# Fitting an antibody to a dehydratase's greasy, lysine-flanked edge

How do you cover exposed hydrocarbon when charged groups sit right beside it? That is the problem posed by this site on the (3R)-hydroxymyristoyl-(acyl carrier protein) dehydratase from Planctomycetota, where phenylalanines and aliphatic side chains lie among lysines and backbone polar groups. All structures and binding changes described here are computed, not measured.

The target: MKKAFPSPPEILPHAYPFIMIDKIIKFEEKISIVCIKNVSLNDEYLGGHYQKNTNFPALPQVLVLEAMVQSSGLVLGNTKDKVAYLCLIKEATFEKSVVAGDQLVITSRITQSFTPFYVFEAVATVDSEIASKAVITLSLTIKGTT

The starting antibody Fv: VH: QVQLVQSGAEVKKPGSSVKVSCKASGGNINKYMISWVRQAPGQGLEWMGWIILVLDLINYAQKFQGRVIITADESSNTAYMELNSLKSEDTAVYYCAKSDKDDDDDDDDDGLPPMDIWGQGTMVTVSS VL: DIVLTQTPLSLPVSLGDQASISCRSSQSLLDSNGNNYLHWYLQKPGQSPKLLIYKASNRFSGVPDRFSGSGSGTDFTLKISRVEAEDLGVYFCSQQIPDLPVTFGAGTKLELK

Predicted complex (target, then binder):
Amino acid sequence: MKKAFPSPPEILPHAYPFIMIDKIIKFEEKISIVCIKNVSLNDEYLGGHYQKNTNFPALPQVLVLEAMVQSSGLVLGNTKDKVAYLCLIKEATFEKSVVAGDQLVITSRITQSFTPFYVFEAVATVDSEIASKAVITLSLTIKGTT
Amino acid sequence: QVQLVQSGAEVKKPGSSVKVSCKASGGNINKYMISWVRQAPGQGLEWMGWIILVLDLINYAQKFQGRVIITADESSNTAYMELNSLKSEDTAVYYCAKSDKDDDDDDDDDGLPPMDIWGQGTMVTVSS
Amino acid sequence: DIVLTQTPLSLPVSLGDQASISCRSSQSLLDSNGNNYLHWYLQKPGQSPKLLIYKASNRFSGVPDRFSGSGSGTDFTLKISRVEAEDLGVYFCSQQIPDLPVTFGAGTKLELK
């Protein structure tokens, strides 16, 4: 694919309201990470309102997946001059709804690499039950120029 | 030590397909990036795509998207490039080339590794 | 796509001459760590291309020290200090930045006068 302009991923993941991870609770650089996302009503407002017949709005599946992608990028460590670019998502599953008030615990680990590409297995849980799984491939590369 | 041996020359009619093989010896194909590059007679080099088997990751040049299929088979240690809907301008020598991850290199290497070993080339002639 | 412009396209020499080949990139190939993602290949008559220089200035294993690469950003040069008969052929520069198509220069044919 041709790039005539700066890539949106260099701006979007770091720019503004798309940083979803609240805190890192375990970290081994280039190995694995455990992240926390506390799901709030504001997250629902930003992601839309797609559910029926519930007292608590669900976080859209695409935003659960985005949190898993962001957690995977954090495994790669300092990204001062580098940007993690999403190449591929495989085997994404969504086993249960994630709702406002939930605490999403995201574990991601590198399973394969061929520099600059890294493959991650990511698992998101709520109350120790799996909510989502995915296999994510990121490219860690220098911020693109126009 | 590593060698890439390609299948033999082929003569094809317009509209048909060709599948070129690239067998590795002295190494394990699932640890390489395998690139496909072609060269029309008297012309320069044109990248077609690459595969990284261990990552199940494939990238095609836009020009060939939809006409080229790059695959690999770990059990036979062989990569393949299939080009469909052949035209006379597809007459070229087709090369496979490998790149390695260098285990001793600095983690700061952000570029794709260079193509260090090339196959001998496969001449594909498309004529009516 | 990143366009690589090589000059000259044909370089006639006598054996023993110094030769210099230029490659200019339409975009910078330099990262913040000082790496330039430009490589040089030689294709001798009737042969497959072979890697000479990677990341602008590093000689690949087995390449004689009469070959040197230099340059940074958009302007790169390959020099041969004393041309030998085995150096004749076509020299290509190439860029291989991740997430962009791989591209090659048009080639520089090094040939005897």
């Amino acid at each position: 694919m041709k790039k005539a302009f700066p890539s949106p991923p260099e701006i979007l993941p770091h720019a503004y309201p798309f940083i979803m991870i609240d805190k890192i609770i375990k970290f081994e650089e280039k190995i694995s990470i455990v992240c926390i996302k506390n799901v709030s009503l504001n997250d629902e407002y930003l992601g839309g309102h797609y559910q029926k017949n519930t007292n608590f709005p669900a976080l859209p599946q695409v935003l659960v997946l985005e949190a898993m992608v962001q957690s995977s990028g954090l495994v790669l460590g300092n990204t001062k001059d580098k940007v993690a670019y999403l190449c591929l998502i495989k085997e994404a599953t969504f086993e249960k709804s994630v709702v406002a008030g939930d605490q999403l615990v995201i574990t991601s680990r590198i399973t394969q690499s061929f520099t600059p590409f890294y493959v991650f297995e990511a698992v998101a849980t709520v109350d120790s039950e799996i909510a989502s799984k995915a296999v994510i491939t990121l490219s860690l590369t220098i911020k693109g120029t126009t | 030590q590593v060698q890439l041996v390609q299948s033999g020359a082929e003569v094809k009619k317009p509209g048909s397909s060709v599948k070129v093989s690239c067998k590795a010896s002295g190494g394990n194909i699932n640890k390489y990036m395998i690139s496909w590059v072609r060269q029309a007679p008297g012309q320069g080099l044109e990248w077609m795509g690459w595969i990284i088997l261990v990552l199940d990751l494939i990238n095609y040049a836009q020009k060939f998207q939809g006409r080229v299929i790059i695959t690999a088979d770990e059990s036979s240690n062989t990569a393949y490039m299939e080009l469909n809907s052949l035209k006379s301008e597809d007459t070229a020598v087709y090369y496979c080339a490998k790149s390695d991850k260098d285990d001793d290199d600095d983690d700061d290497d952000d570029g794709l590794p260079p193509m260090d070993i090339w196959g001998q080339g496969t001449m594909v002639t498309v004529s009516s | 796509d990143i366009v690589l412009t090589q000059t000259p396209l044909s370089l006639p020499v006598s054996l023993g001459d110094q030769a210099s080949i230029s490659c200019r990139s339409s975009q910078s190939l330099l990262d913040s760590n000082g790496n330039n993602y430009l490589h040089w290949y030689l294709q001798k008559p009737g042969q497959s291309p072979k890697l000479l220089i990677y990341k602008a200035s590093n000689r690949f294993s087995g390449v004689p020290d009469r070959f040197s690469g230099s340059g940074s950003g958009t302007d790169f040069t390959l020099k041969i200090s004393r041309v030998e008969a085995e150096d004749l052929g076509v020299y290509f520069c190439s860029q291989q930045i991740p997430d962009l198509p791989v591209t090659f220069g048009a080639g520089t044919k090094l040939e005897l006068k």

Numbering runs sequentially along each chain. Antibody residues are marked heavy or light, and all others belong to the target. Each trial is compared with the template, the best design so far.

## Around the phenylalanine loop

How would binding shift on changing heavy leucine 112 to methionine, in CDR-H3, where the leucine rests against Phe117? It would probably stay about the same. Methionine keeps Phe117 and also reaches Pro116, so either flexible hydrophobic side chain seems adequate. The template is unchanged.

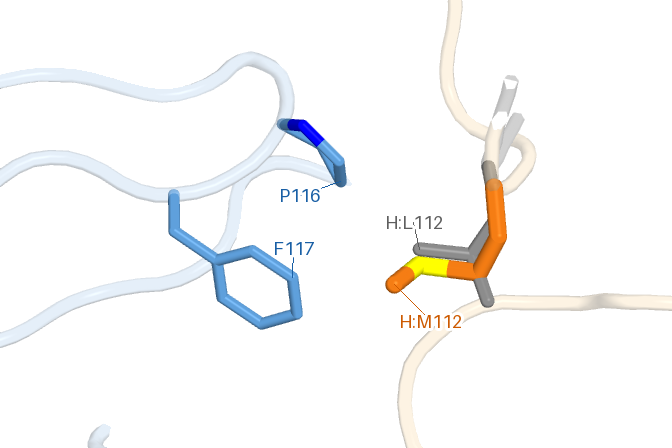
Heavy leucine 112 to methionine beside Pro116 and Phe117, with the old side chain gray, the new one orange and target residues blue. The close-ups each come from a single predicted structure, whose polar contacts are dashed; the text counts only contacts that most of the models share.

What comes of heavy isoleucine 52 to leucine, heavy lysine 101 to aspartate and light serine 32 to tyrosine? The isoleucine, in CDR-H2, touches Phe114 and Phe117. The lysine, in CDR-H3, lies against Phe114 and hydrogen-bonds to Ser113, while the CDR-L1 serine meets Asp81.

No meaningful shift is predicted, so none is kept. The aspartate trades Ser113 for hydrogen bonds to Thr115, the leucine loses Phe117 and the tyrosine adds Lys80. Gains and losses may cancel.

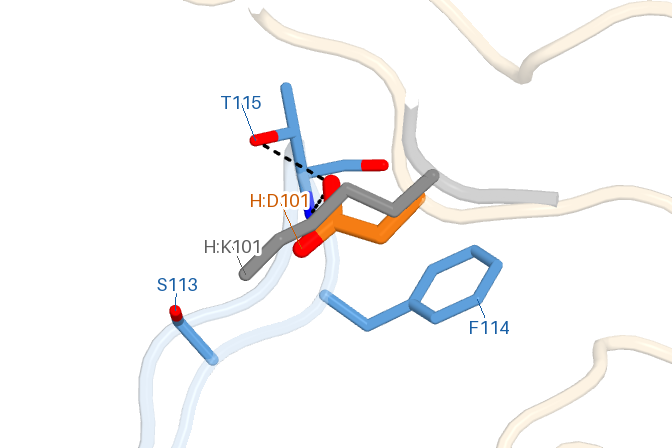
Heavy lysine 101 to aspartate, with Ser113, Phe114 and Thr115.

Should we worry about pairing heavy lysine 101 to aspartate with heavy aspartate 110 to methionine? Besides the lysine's bonds to Ser113, this puts at stake the CDR-H3 aspartate's salt bridge to Lys82 and its contact with Ile142.

No, predicted binding improves, and this becomes the template. Heavy Asp101 bonds to Thr115's backbone and side chain, while methionine lies along Lys82, Thr141 and Ile142. Covering hydrocarbon may be worth more than an exposed salt bridge, though neither substitution is tested alone.

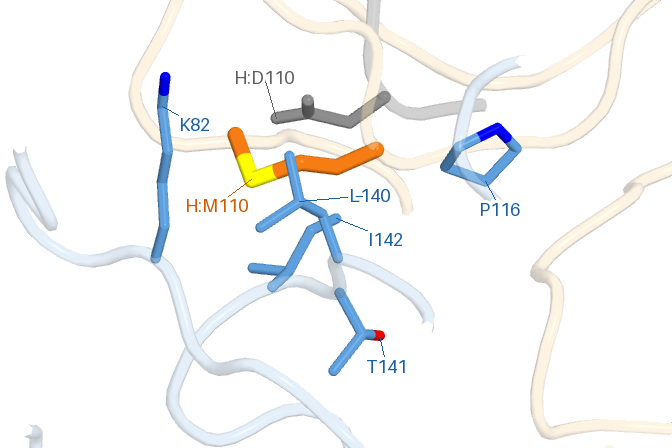
Heavy aspartate 110 to methionine, with Lys82, Pro116, Leu140, Thr141 and Ile142.

What should we expect from heavy methionine 110 to tyrosine with heavy leucine 112 to tryptophan? The methionine covers Lys82, Thr141 and Ile142, and the leucine covers Phe117.

Complex formation is predicted to be disfavoured, and the template stays. The rings keep those partners and tyrosine adds Pro116, but light Pro98 loses Phe117 and light Asp99 loses Tyr85. The combined bulk may unsettle the neighbouring light chain.

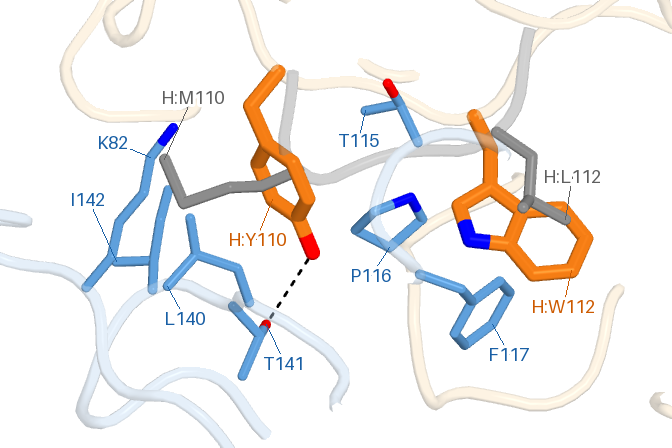
Heavy methionine 110 to tyrosine and heavy leucine 112 to tryptophan, near Lys82, Pro116, Phe117 and Ile142.

Does heavy leucine 55 to valine affect binding? This CDR-H2 leucine spans Gln112, Ser113, Phe114, Phe117 and Val119.

It seems to: modelled binding improves, and the valine joins the template. It gives up only Gln112, while heavy Val54 gains Phe114. A shorter side chain may let the loop settle better against the rings, an inference the contacts alone cannot confirm.

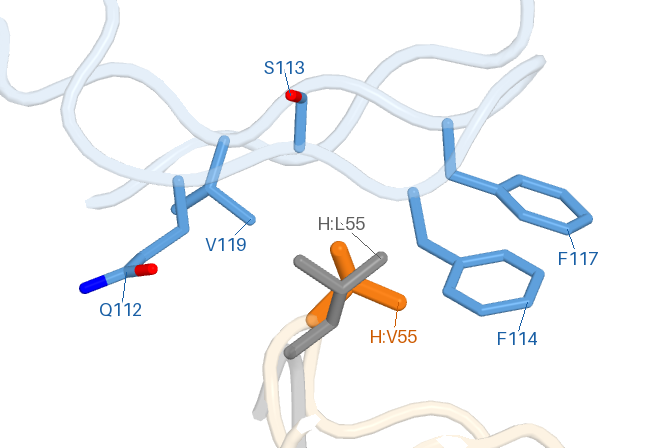
Heavy leucine 55 to valine, with Gln112, Ser113, Phe114, Phe117 and Val119.

## Lys82 and the target's terminal stretch

How would binding respond to heavy aspartate 103 to glycine, heavy methionine 110 to tyrosine and light glutamine 96 to alanine? The methionine now lies on Leu140, Thr141 and Ile142. The aspartate, in CDR-H3, and the glutamine, in CDR-L3, have no lasting target partners.

It would probably not shift, so the template stands. Tyrosine keeps the methionine's contacts and hydrogen-bonds to Lys82, glycine grazes Thr115, and alanine stays clear. Tyrosine's tolerance here hints that tryptophan, or the pairing, caused the earlier setback.

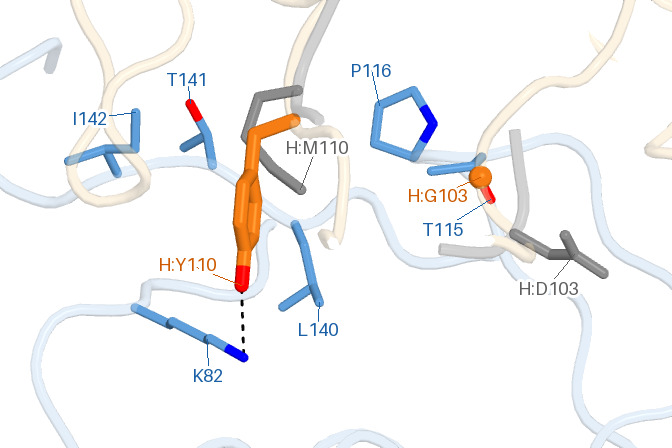
Heavy methionine 110 to tyrosine and heavy aspartate 103 to glycine, near Lys82, Thr115 and Leu140 through Ile142.

What is the outcome of heavy aspartate 108 to leucine, heavy aspartate 109 to serine and light proline 98 to asparagine? In CDR-H3, the first aspartate now forms a salt bridge with Lys82 and the second brushes Thr115. The CDR-L3 proline touches Pro116.

The prediction is an improvement, and all three are carried forward. Leucine nestles against Thr79, Lys82 and Leu140, while serine lightly touches the surrounding surface. Asparagine keeps Pro116, adds Phe117 and hydrogen-bonds to Ser139. Heavy Asp107 also gains a salt bridge to Lys30 and a backbone hydrogen bond to Tyr118. Thinning out the acidic run may help the loop lie on hydrocarbon, but the credit belongs to the set.

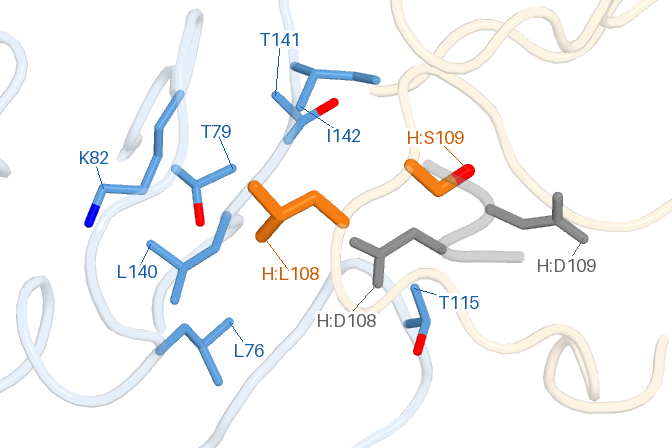
Heavy aspartate 108 to leucine and heavy aspartate 109 to serine near Thr79, Lys82, Thr115 and Leu140, with the old binder laid onto the new pose.

Is there cause for concern in heavy aspartate 101 to arginine with heavy leucine 108 to alanine? The aspartate touches Phe114 and bonds to Thr115's backbone, and the leucine meets Thr79, Lys82 and Leu140.

No, predicted binding is about the same, and the template is retained. Arginine lies against Phe114 and Thr115 without the hydrogen bond, and alanine exchanges Thr79 for Ile142. Heavy Asp107 gains a salt bridge to Lys82 and heavy Ser109 a backbone bond to Leu140, which may compensate.

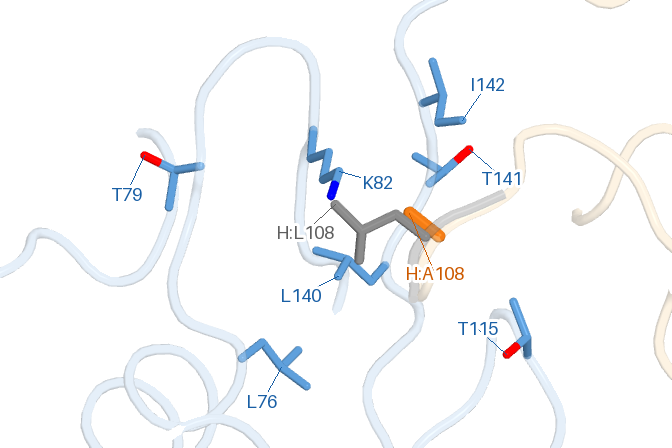
Heavy leucine 108 to alanine, with Leu76, Thr79, Lys82, Leu140 and Ile142.

What would light serine 28 to histidine do to the complex? This CDR-L1 serine only skims Thr145.

Complex formation is predicted to be essentially unaffected, and serine stays. Histidine reaches Thr146, the target's last residue, which is probably too exposed and mobile to offer much.

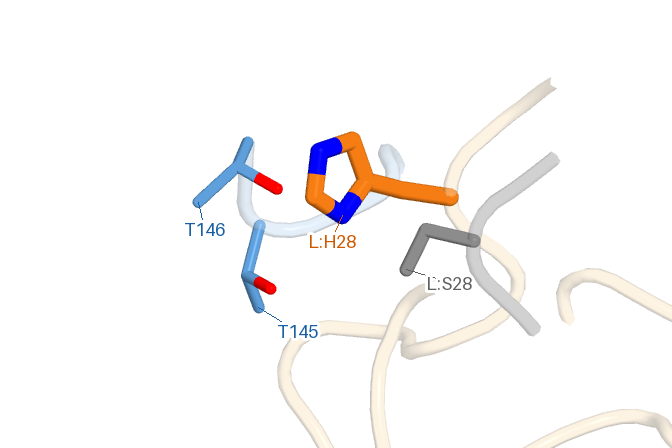
Light serine 28 to histidine, beside Thr145 and Thr146.

## CDR-H3 and its neighbours across the site

Does binding change with heavy aspartate 101 to lysine and heavy methionine 110 to aspartate, both starting residues? The template's aspartate holds Phe114 and Thr115's backbone, while its methionine now only grazes Thr141 through Gly144.

It seems to: predicted binding weakens sharply, and the pair is dropped. The Ser113 backbone bond and Lys82 salt bridge return, but the pose shifts. Heavy Asp107 loses its packing on Lys30 and its bond to Tyr118, and heavy Leu112 leaves Phe117. Since arginine was tolerated at heavy 101, positive charge there is unlikely to be the whole explanation.

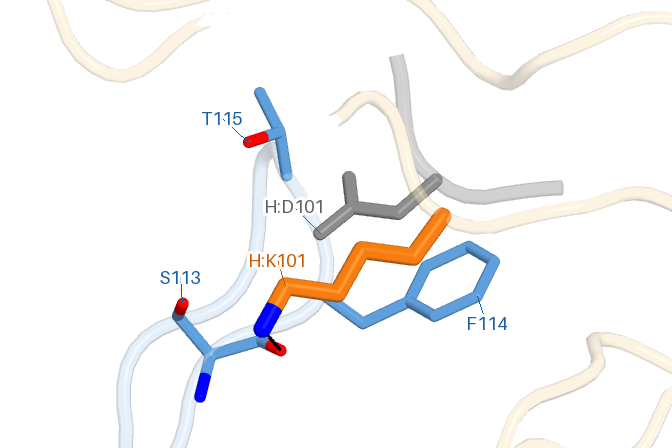
Heavy aspartate 101 to lysine, with Ser113, Phe114 and Thr115.

How would binding fare with heavy isoleucine 52 to asparagine, heavy aspartate 101 to valine and heavy proline 113 to valine? All three touch Phe114, with the isoleucine also on Phe117 and the aspartate bonded to Thr115.

It would likely weaken greatly, so the template holds. Phe114 remains in contact, but the Phe117 contact and Thr115 bond go, and the pose moves. A polar amide probably suits the rings poorly, and losing proline may loosen CDR-H3, though these effects cannot be separated.

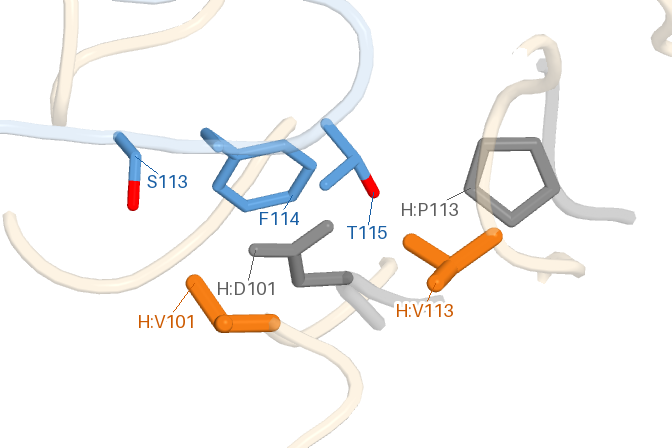
Heavy aspartate 101 to valine and heavy proline 113 to valine, with Ser113, Phe114 and Thr115.

What results from heavy aspartate 100 to serine with heavy methionine 110 to leucine? Both CDR-H3 residues make only glancing contact, the aspartate with Phe114 and the methionine with Thr141 through Gly144.

No meaningful shift is computed, and neither is adopted. Serine still brushes Phe114, and leucine settles on Gly144. Heavy 110 appears to accept several uncharged side chains.

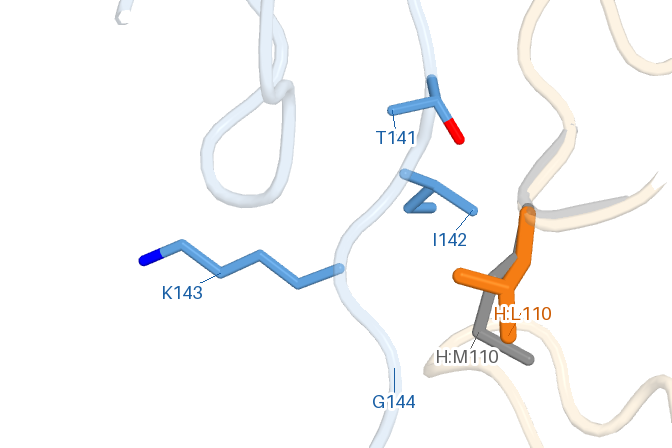
Heavy methionine 110 to leucine, with Thr141, Ile142, Lys143 and Gly144.

Should we be wary of heavy aspartate 56 to glutamine, heavy serine 99 to histidine and heavy aspartate 106 to asparagine? The first, in CDR-H2, forms a salt bridge with Lys90. The others, in CDR-H3, skim Phe114 and Thr115 respectively.

Yes, binding is predicted to be much worse, and the template remains. Glutamine keeps only a hydrogen bond to Lys90, and the other two make no steady contact. Heavy Asp107 also loses Lys30, and heavy Asp101 its Thr115 bond. Losing these polar anchors together plausibly accounts for the drop.

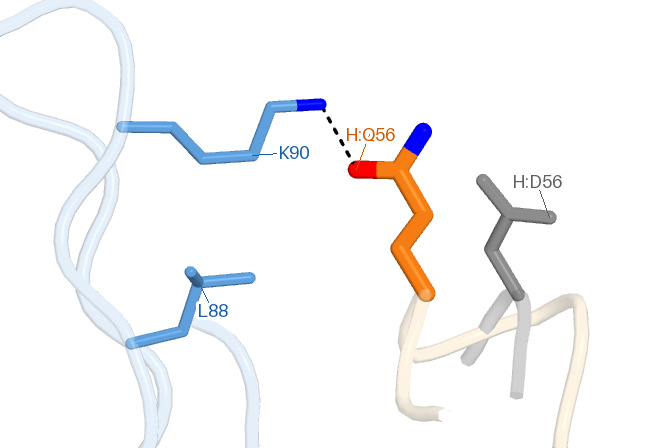
Heavy aspartate 56 to glutamine, beside Leu88 and Lys90.

## The flanks of Phe117 and Ile142

What should follow from heavy isoleucine 52 to leucine, heavy leucine 112 to arginine and light asparagine 33 to tyrosine? The isoleucine touches Phe114 and Phe117, the leucine Pro116 and Phe117, and the CDR-L1 asparagine Ile142.

Complex formation is predicted to be strongly disfavoured, so none is kept. Heavy Leu52 retains both rings, but arginine loses Phe117 and tyrosine leaves Ile142 to bond with Lys82. Backbone bonds to Tyr118 and Thr145 also disappear. A charge beside the hydrophobic patch is a likely culprit, though tyrosine could contribute.

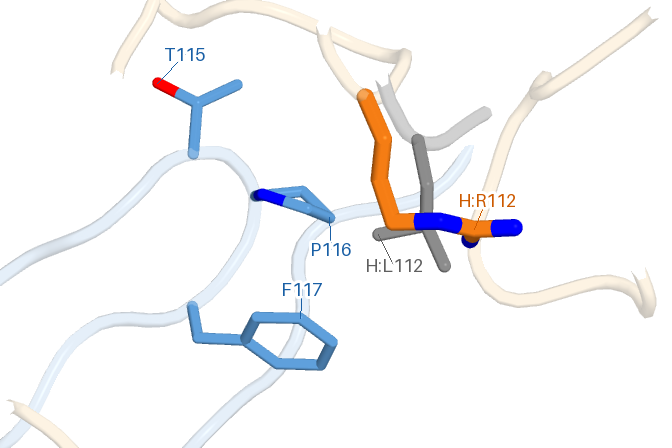
Heavy leucine 112 to arginine, with Thr115, Pro116 and Phe117.

Is binding affected by heavy leucine 57 to phenylalanine, heavy serine 99 to glycine and light asparagine 33 to proline? The CDR-H2 leucine meets Cys87, Leu88, Phe117 and Thr137. The serine grazes Phe114, and the asparagine touches Ile142.

It appears so: predicted binding weakens, and the template is kept. Phenylalanine loses Thr137, while glycine still brushes Phe114. Proline keeps Ile142, but light Asp31 loses it. The flat ring may fit less well, or proline may distort CDR-L1.

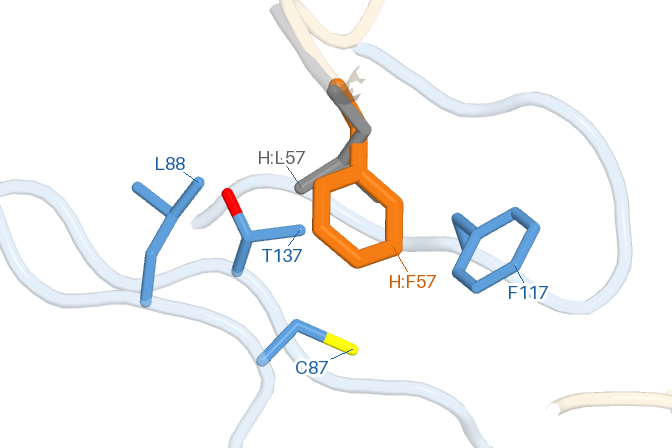
Heavy leucine 57 to phenylalanine, with Cys87, Leu88, Phe117 and Thr137.

## What this surface asks for

The best design comes from the seventh trial and is predicted to bind far better than the start, with a confidently modelled interface. It carries heavy Val55, Asp101, Leu108, Ser109 and Met110, plus light Asn98.

Its sequence: VH: QVQLVQSGAEVKKPGSSVKVSCKASGGNINKYMISWVRQAPGQGLEWMGWIILVVDLINYAQKFQGRVIITADESSNTAYMELNSLKSEDTAVYYCAKSDDDDDDDDLSMGLPPMDIWGQGTMVTVSS VL: DIVLTQTPLSLPVSLGDQASISCRSSQSLLDSNGNNYLHWYLQKPGQSPKLLIYKASNRFSGVPDRFSGSGSGTDFTLKISRVEAEDLGVYFCSQQINDLPVTFGAGTKLELK

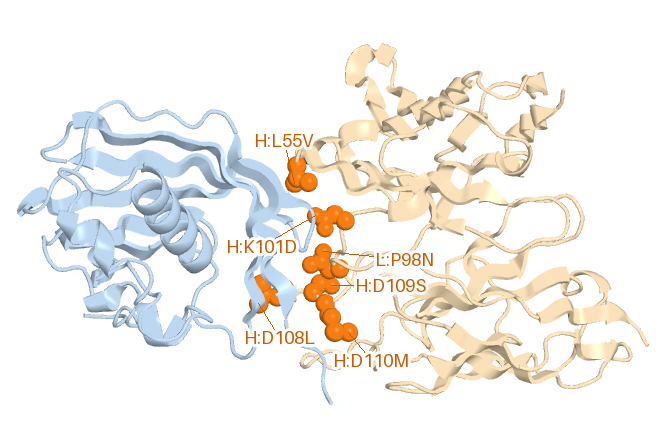
The final complex, with the target pale blue, the binder pale orange and side chains that differ from the start as orange spheres.

The predictions favor a close hydrophobic cover for Phe114 and Phe117, supplied by heavy Met33, Trp50, Ile52, Val55, Leu57, Leu112 and Pro113. Valine beats leucine at heavy 55, and methionine can stand in at heavy 112. Near Lys82 and Leu140 through Ile142, the better designs have uncharged residues at heavy 108 to 110.

Around that core, they favor well-placed polar partners: heavy Asp56 for Lys90, heavy Asp107 for Lys30, heavy Asp101 for Thr115's backbone and light Asn98 for Ser139, although the last two bonds can be traded for others. CDR-L1 holds the stretch from Ile142 to Thr145.

The warnings all come from combined substitutions, so they are tentative. The predictions argue against large rings at heavy 57 or 112, polar or charged replacements at heavy 52 or 112, giving up the Lys90 and Lys30 salt bridges, and restoring heavy Lys101 together with heavy Asp110.